# Side-chain changes in a minibinder against an RNA phosphodiesterase

The target was the RNA 2',3'-cyclic phosphodiesterase of a Poribacteria bacterium. Its site consisted of strands and loops that presented aromatic and aliphatic side chains alongside several positively charged ones.

Target sequence: MRGLPKKIRAFIAVEIPEEVQSQLIRITASFKPHINRASWVKHGNLHLTLKFLGDIESERIEEISSALDGVAAGFAPFSIRFSEVGVFPDPRRPRVLWVGLGQGEEEMRRMANAIEEAMERLGFERERRPFTPHLTLARIKSPSNLTGLLNDFRMPDVSPVRVSRFSLIRSQLDPKGAIYTRIKEFNLRG

Starting minibinder, 65 residues: MRRRRRMTREERRAFRRAYRRFLELLDELFDGGSSGGEEGEEAEYEALELIDFLVSMFLKYLLRR

Computed backbone of the complex, before any changes:
């Protein structure tokens, strides 16, 4: 129908402007020398996930897009700001490096919930677990104690992001990391 | 500012199951390398889903802010 395979794996996310991605990637430079094995999110792939859809039939993209456009119509653009870096679960043995919001969290949560409602009406399983927006920078495999680094780290002043849209994105596996392809973009018009 | 600071028993069980599963997937993806097949794609995607859940729960309940 759109030159896509019959089935695709997809998620819904807010994409991050290139200049803000560069600012976030510079944060990783402080951490990389202290971590032996990690999967670092590539420039261009930094995003805030709102919902994973799993495998979807390509012919459903039109109906999904129509529902998501309806969600977007109900929200005015808003600002977010990344103001915190941290790890999960513990600085002594971290597995994930993430950045969190100091501004715009509640607006993101409301939008994510509206997307959940819209997708549930189309038969997608509703996520009932908490949603706290964050952006993943890395998955960490090797033992690394980052306690001292995190205690001394000062979060740089990252430019705010004006969230004026969200996207339906295809996820594909590649030997060198995931490839994300925007299928459709939905402008906030509320 | 007051926030809910404790997981329910059911939430704690789900969190622990998700973390155990995430660690298994992390081993598979790093030690087996990325797969060109459908199984590798599913593992990668599941790991991303588990990260979103785990970090969301962590930020809500466990990290002092």
């Amino acid at each position: 129908m759109r030159g896509l395979p019959k089935k695709i794996r997809a998620f819904i996310a807010v994409e991050i402007p290139e200049e803000v991605q560069s600012q976030l990637i510079r944060i990783t430079a402080s951490f990389k020398p202290h971590i032996n094995r990690a999967s670092w999110v590539k420039h261009g792939n930094l995003h805030l996930t709102l919902k994973f859809l799993g495998d979807i039939e390509s012919e459903r993209i039109e109906e999904i897009s129509s529902a998501l456009d309806g969600v977007a119509a109900g929200f005015a653009p808003f600002s977010i700001r990344f103001s915190e870096v941290g790890v999960f679960p513990d600085p002594r043995r971290p597995r994930v490096l993430w950045v969190g919001l100091g501004q715009g969290e509640e607006e993101m949560r409301r939008m994510a919930n509206a997307i959940e409602e819209a997708m549930e009406r189309l038969g997608f399983e509703r996520e009932r677990r908490p949603f706290t927006p964050h952006l993943t920078l890395a998955r960490i495999k090797s033992p690394s104690n980052l306690t001292g680094l995190l205690n001394d780290f000062r979060m740089p002043d990252v430019s705010p992001v004006r969230v004026s849209r969200f996207s339906l994105i295809r996820s594909q596996l590649d030997p060198k990391g995931a490839i994300y392809t925007r299928i459709k973009e939905f402008n906030l018009r509320g | 500012m007051r926030r809910r600071r404790r997981m329910t028993r059911e939430e704690r069980r789900a969190f622990r199951r998700a973390y155990r599963r995430f660690l298994e997937l992390l081993d598979e993806l790093f030690d087996g390398g990325s797969s060109g097949g459908e199984e590798g794609e599913e593992a990668e995607y599941e790991a991303l889903e588990l990260i979103d859940f785990l970090v969301s729960m962590f930020l809500k309940y466990l990290l002092r802010r």

All structures and binding effects described here were computed, not measured. The binder met the site with two helices. Each candidate added a substitution to the incumbent, the best design up to that point, and was compared with it.

## 1. L26→M

The candidate with L26→M was predicted to bind more strongly than the incumbent. In the binder's first helix, L26 had rested against target K141. Methionine kept that contact and also reached target R139 and I140, so its longer, unbranched chain probably fitted this stretch better. Elsewhere, binder Y61 gained contact with target P130, while binder F22 lost target V96. The substitution was carried forward.

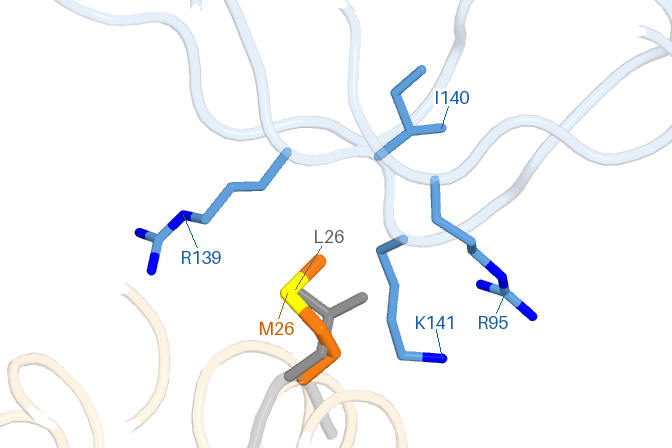
L26→M beside target R95, R139, I140 and K141, with the old side chain in gray, the new one in orange and target residues in blue. Only one of the repeated predictions is pictured each time, with dashes for its possible hydrogen bonds; some don't hold up in repeat predictions, and the text doesn't count them.

## 2. L54→A

With L54→A, the target was expected to be held far more weakly. Binder L54, in the second helix, had leaned on the ring of target F88, and the alanine variant could not be placed reliably on the target. Trimming the side chain to a methyl group presumably removed important hydrophobic packing. L54 stayed.

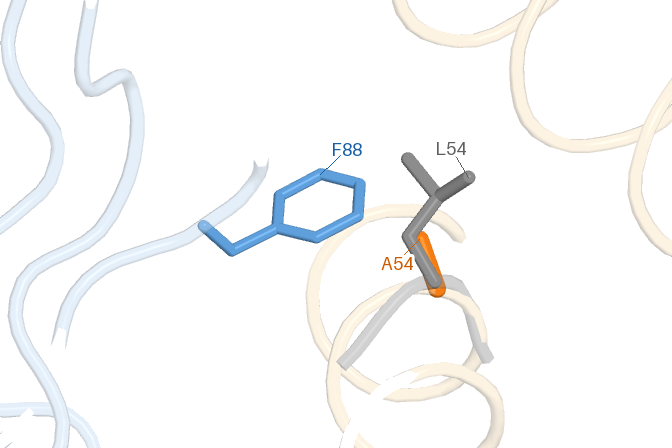
L54→A beside target F88.

## 3. E44→Y

Once E44→Y was made, the modelled interaction was severely undermined. Binder E44, in the second helix, had formed a salt bridge with target R139 and touched target L173. No dependable bound arrangement emerged with tyrosine. The missing negative charge was a likely cause, although the bulky ring could also have interfered. E44 was retained.

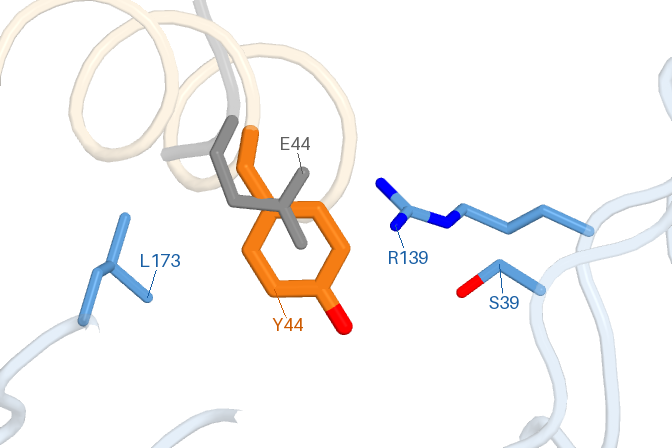
E44→Y laid onto the earlier design's pose, with target S39, R139 and L173.

## 4. E11→D

Where E11→D was made, predicted affinity was essentially preserved. Binder E11, in the first helix, had only grazed target P130, and the shorter aspartate made no consistent contact. So marginal a contact apparently contributed little, and the incumbent stood.

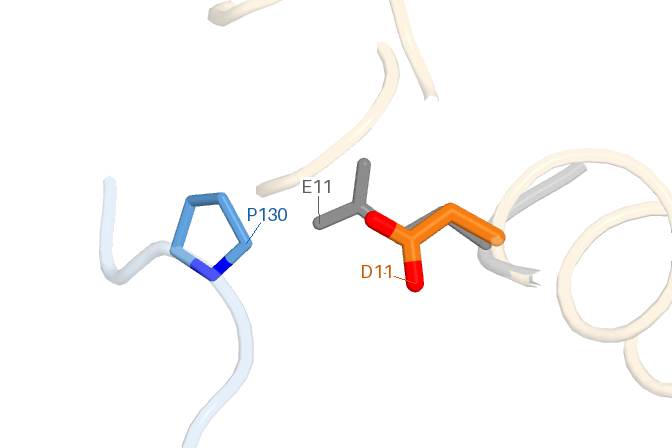
E11→D near target P130.

## 5. D52→E

Variant D52→E showed a large loss in computed affinity. Binder D52, in the second helix, had lain against target F52, whereas the glutamate variant had no well-defined position on the target. Because the charge was unchanged, the result suggested that an extra methylene group was hard to accommodate here. The substitution was dropped.

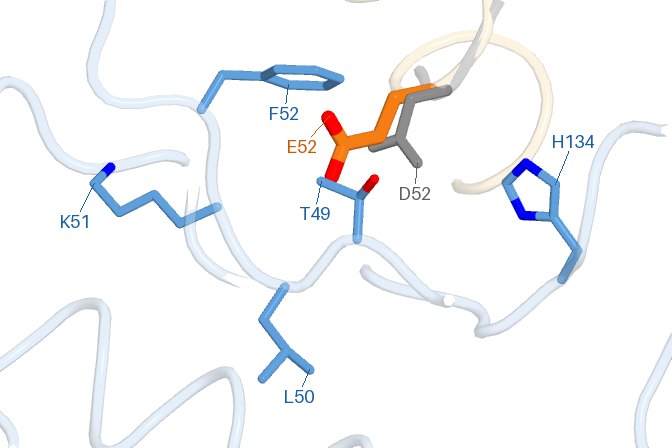
D52→E laid onto the earlier design's pose, with target T49, L50, K51, F52 and H134.

## 6. D52→Q

Assessed with D52→Q, the binder was predicted to underperform the incumbent by a wide margin. Its placement was again uncertain, so nothing could be said about what replaced the aspartate's contact with target F52. Glutamine is neutral and glutamate is charged, but both are longer than aspartate, which made length the simplest explanation for both losses. Binder D52 remained.

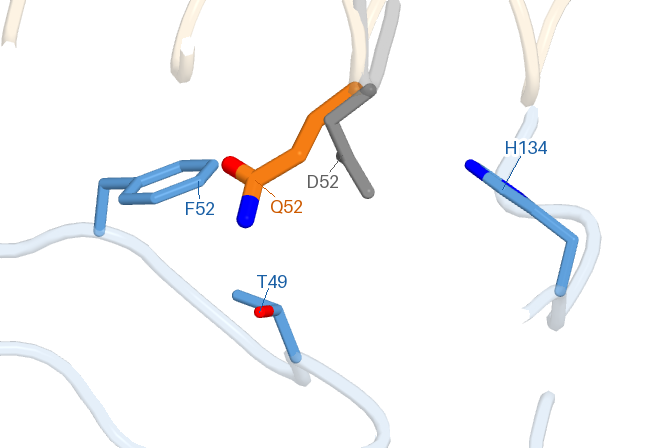
D52→Q laid onto the earlier design's pose, with target T49, F52 and H134.

## 7. F58→E

The F58→E candidate was predicted to bind about as strongly as the incumbent. Late in the second helix, binder F58 had touched target F88, P89 and W98, and glutamate kept only F88. At the other end of the helix, binder E38 and E41 replaced E42 and E49 as salt-bridge partners of target R9, and binder Y45 lost target L173.

Putting a charge against hydrophobic residues is usually costly, and the contacts did not clearly explain why it was tolerated here. The incumbent kept F58.

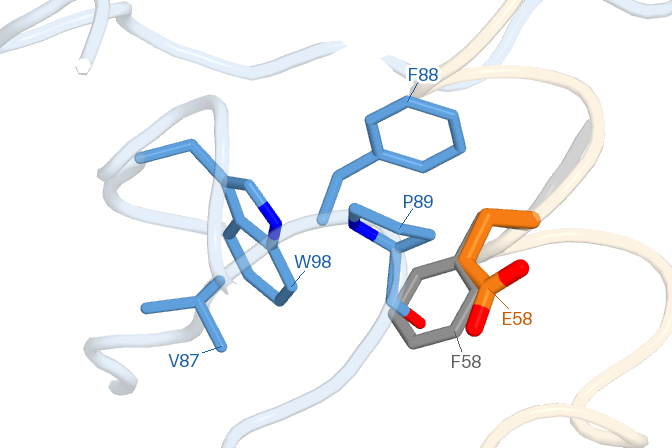
F58→E beside target V87, F88, P89 and W98.

## 8. E44→R

Had E44→R been adopted, the predicted hold on the target would have been far weaker. Arginine put a positive charge where binder E44 had paired with target R139, and no trustworthy complex resulted. Repulsion may have contributed, but neutral tyrosine had also fared badly, so the lost salt bridge or the added bulk better explained the two together. E44 stayed.

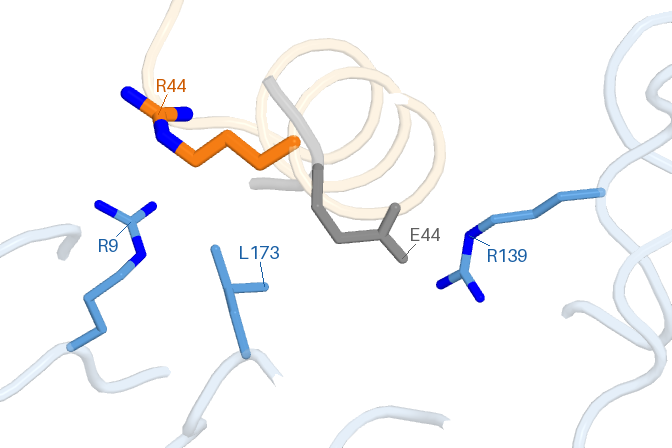
E44→R with target R9, R139 and L173.

## 9. E41→N

Once E41→N was made, the computed interaction remained much as in the incumbent. Binder E41, early in the second helix, had contacted target L173, and asparagine did likewise. That contact seemed to need neither the charge nor the full length of glutamate. The change was not carried forward.

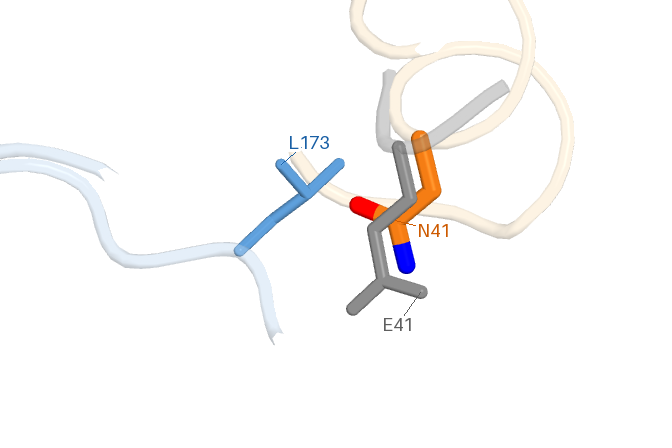
E41→N beside target L173.

## 10. E41→G

Where E41→G was made, modelled affinity held roughly steady. Glycine, having no side chain, only brushed target L173. Together with the asparagine result, this suggested that packing by binder position 41 added little in this incumbent, which was left unchanged.

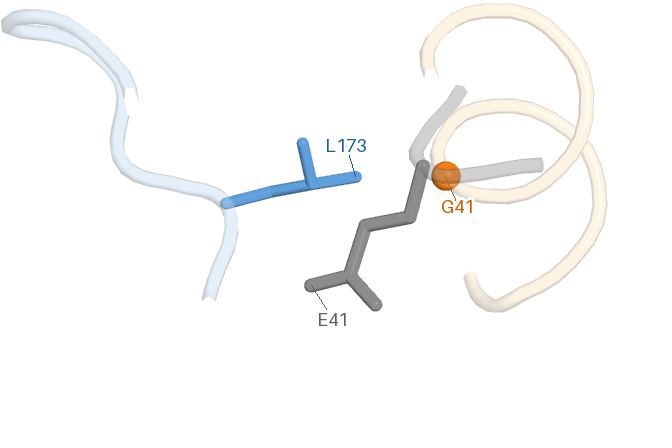
E41→G beside target L173.

## 11. V55→T

Variant V55→T brought a large loss in predicted affinity. Binder V55, in the second helix, had nestled among target F88, V96, W98 and H134. Threonine kept only W98 and H134. Binder L63 also lost target W98, and a new hydrogen bond from binder D52 to target H134 evidently did not make up the difference.

Threonine resembles valine in shape but has a hydroxyl in place of a methyl group. Polarity in a largely hydrophobic pocket was therefore the probable problem. V55 was kept.

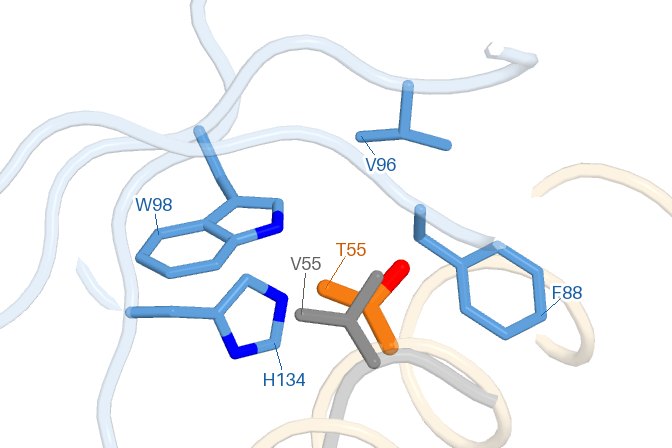
V55→T among target F88, V96, W98 and H134.

## 12. E49→R

Assessed with E49→R, the binder was predicted to outperform the incumbent. Binder E49, in the second helix, had lain against target F52 and formed a salt bridge with target R9. Arginine kept the F52 contact and gave up the bridge. Binder E38 and E41 now paired with R9, while binder E42 ceased to, and E41 also reached target Q172. Binder F30 lost its backbone hydrogen bond to target R37, and binder Y45 lost target L173.

Arginine's long chain and flat, positive tip may have suited the aromatic ring better. The new salt bridges alone were a less convincing explanation, since a similar exchange had accompanied F58→E without a gain. R49 joined M26 in the incumbent.

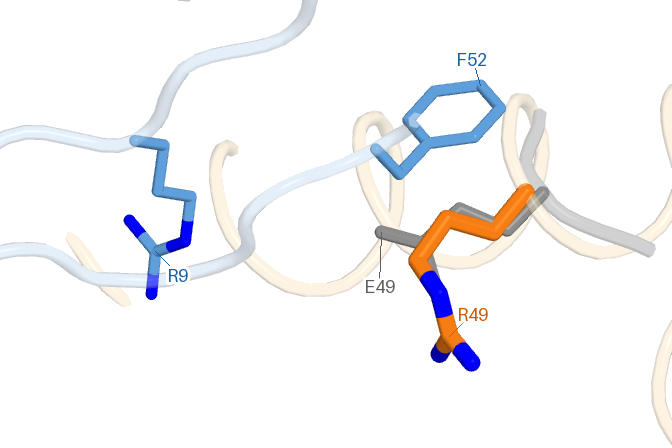
E49→R with target R9 and F52.

## 13. E44→F

The E44→F candidate was computed to bind far more weakly than the incumbent. Phenylalanine could not reproduce the salt bridge from binder E44 to target R139, and the variant found no convincing binding mode. Tyrosine, arginine and phenylalanine all removed the acid and added bulk, so these two effects could not be separated. E44 was again retained.

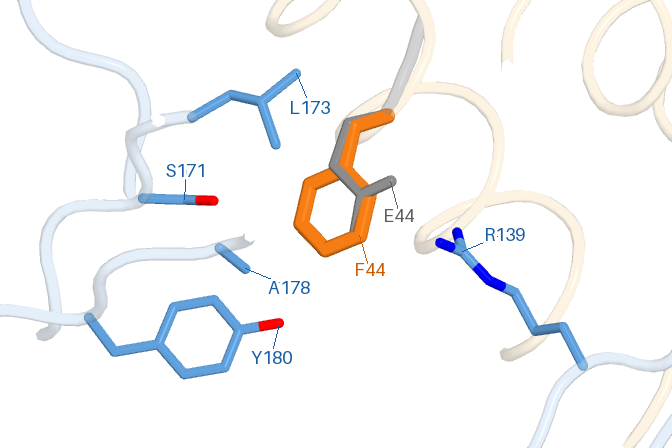
E44→F laid onto the earlier design's pose, with target R139, S171, L173, A178 and Y180.

## 14. L48→M

With L48→M, the target was expected to be held about equally tightly. Binder L48, in the second helix, had contacted target F52 and Y180. Methionine kept both and added target F11. Either hydrophobic side chain seemed adequate for this aromatic patch, and the extra contact brought no evident benefit. L48 stayed.

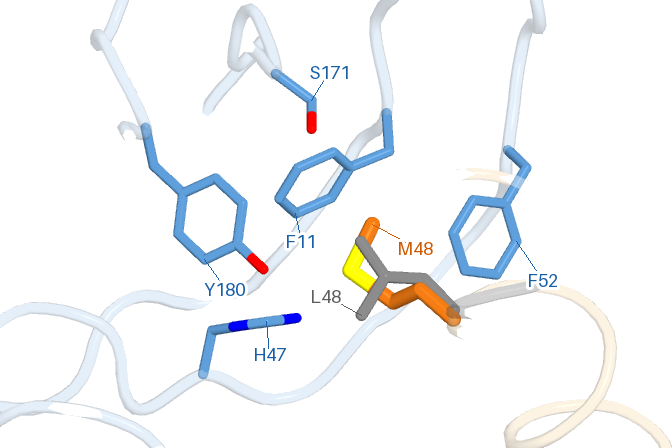
L48→M with target F11, H47, F52, S171 and Y180.

## 15. A47→L

Once A47→L was made, the predicted interaction was about the same as in the incumbent. Binder A47, in the second helix, had scarcely reached target R139. Leucine settled against it, and binder F22 gained contact with target R95. There was apparently room for a larger side chain but little reward for it, and A47 was kept.

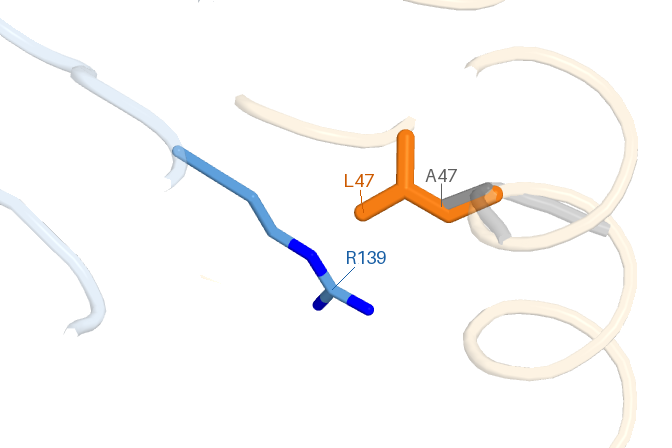
A47→L beside target R139.

## The resulting design and what the target favored

The best design overall carried L26→M/E49→R and was predicted to bind far better than the start.

Final sequence: MRRRRRMTREERRAFRRAYRRFLELMDELFDGGSSGGEEGEEAEYEALRLIDFLVSMFLKYLLRR

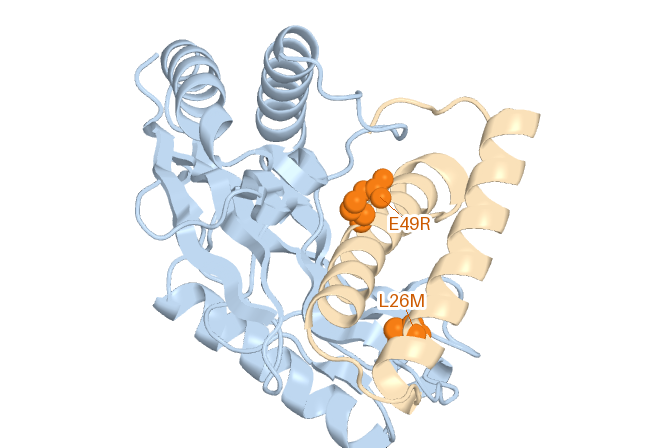
The whole final complex, with the target in pale blue, the binder in pale orange and the side chains that differ from the start as orange spheres.

The predictions favored a hydrophobic center, with binder L54 against target F88 and binder V55 among target F88, V96, W98 and H134. They also favored glutamate at binder position 44, paired with target R139, and the short aspartate at binder position 52, which in the final complex touched target F52 and formed a salt bridge with target R129. The gains came from a flexible methionine at binder position 26, along target R139 to K141, and an arginine at binder position 49, against target F52. Binder Y19, F30, Y45 and L59 also made broad contacts, but their importance went untested.

Binder positions 11, 41, 47, 48 and 58 tolerated the substitutions tried without improving. The changes to avoid in the binder, according to the predictions, were shrinking L54, making V55 polar, lengthening D52, and replacing E44 with a bulky aromatic or positive side chain.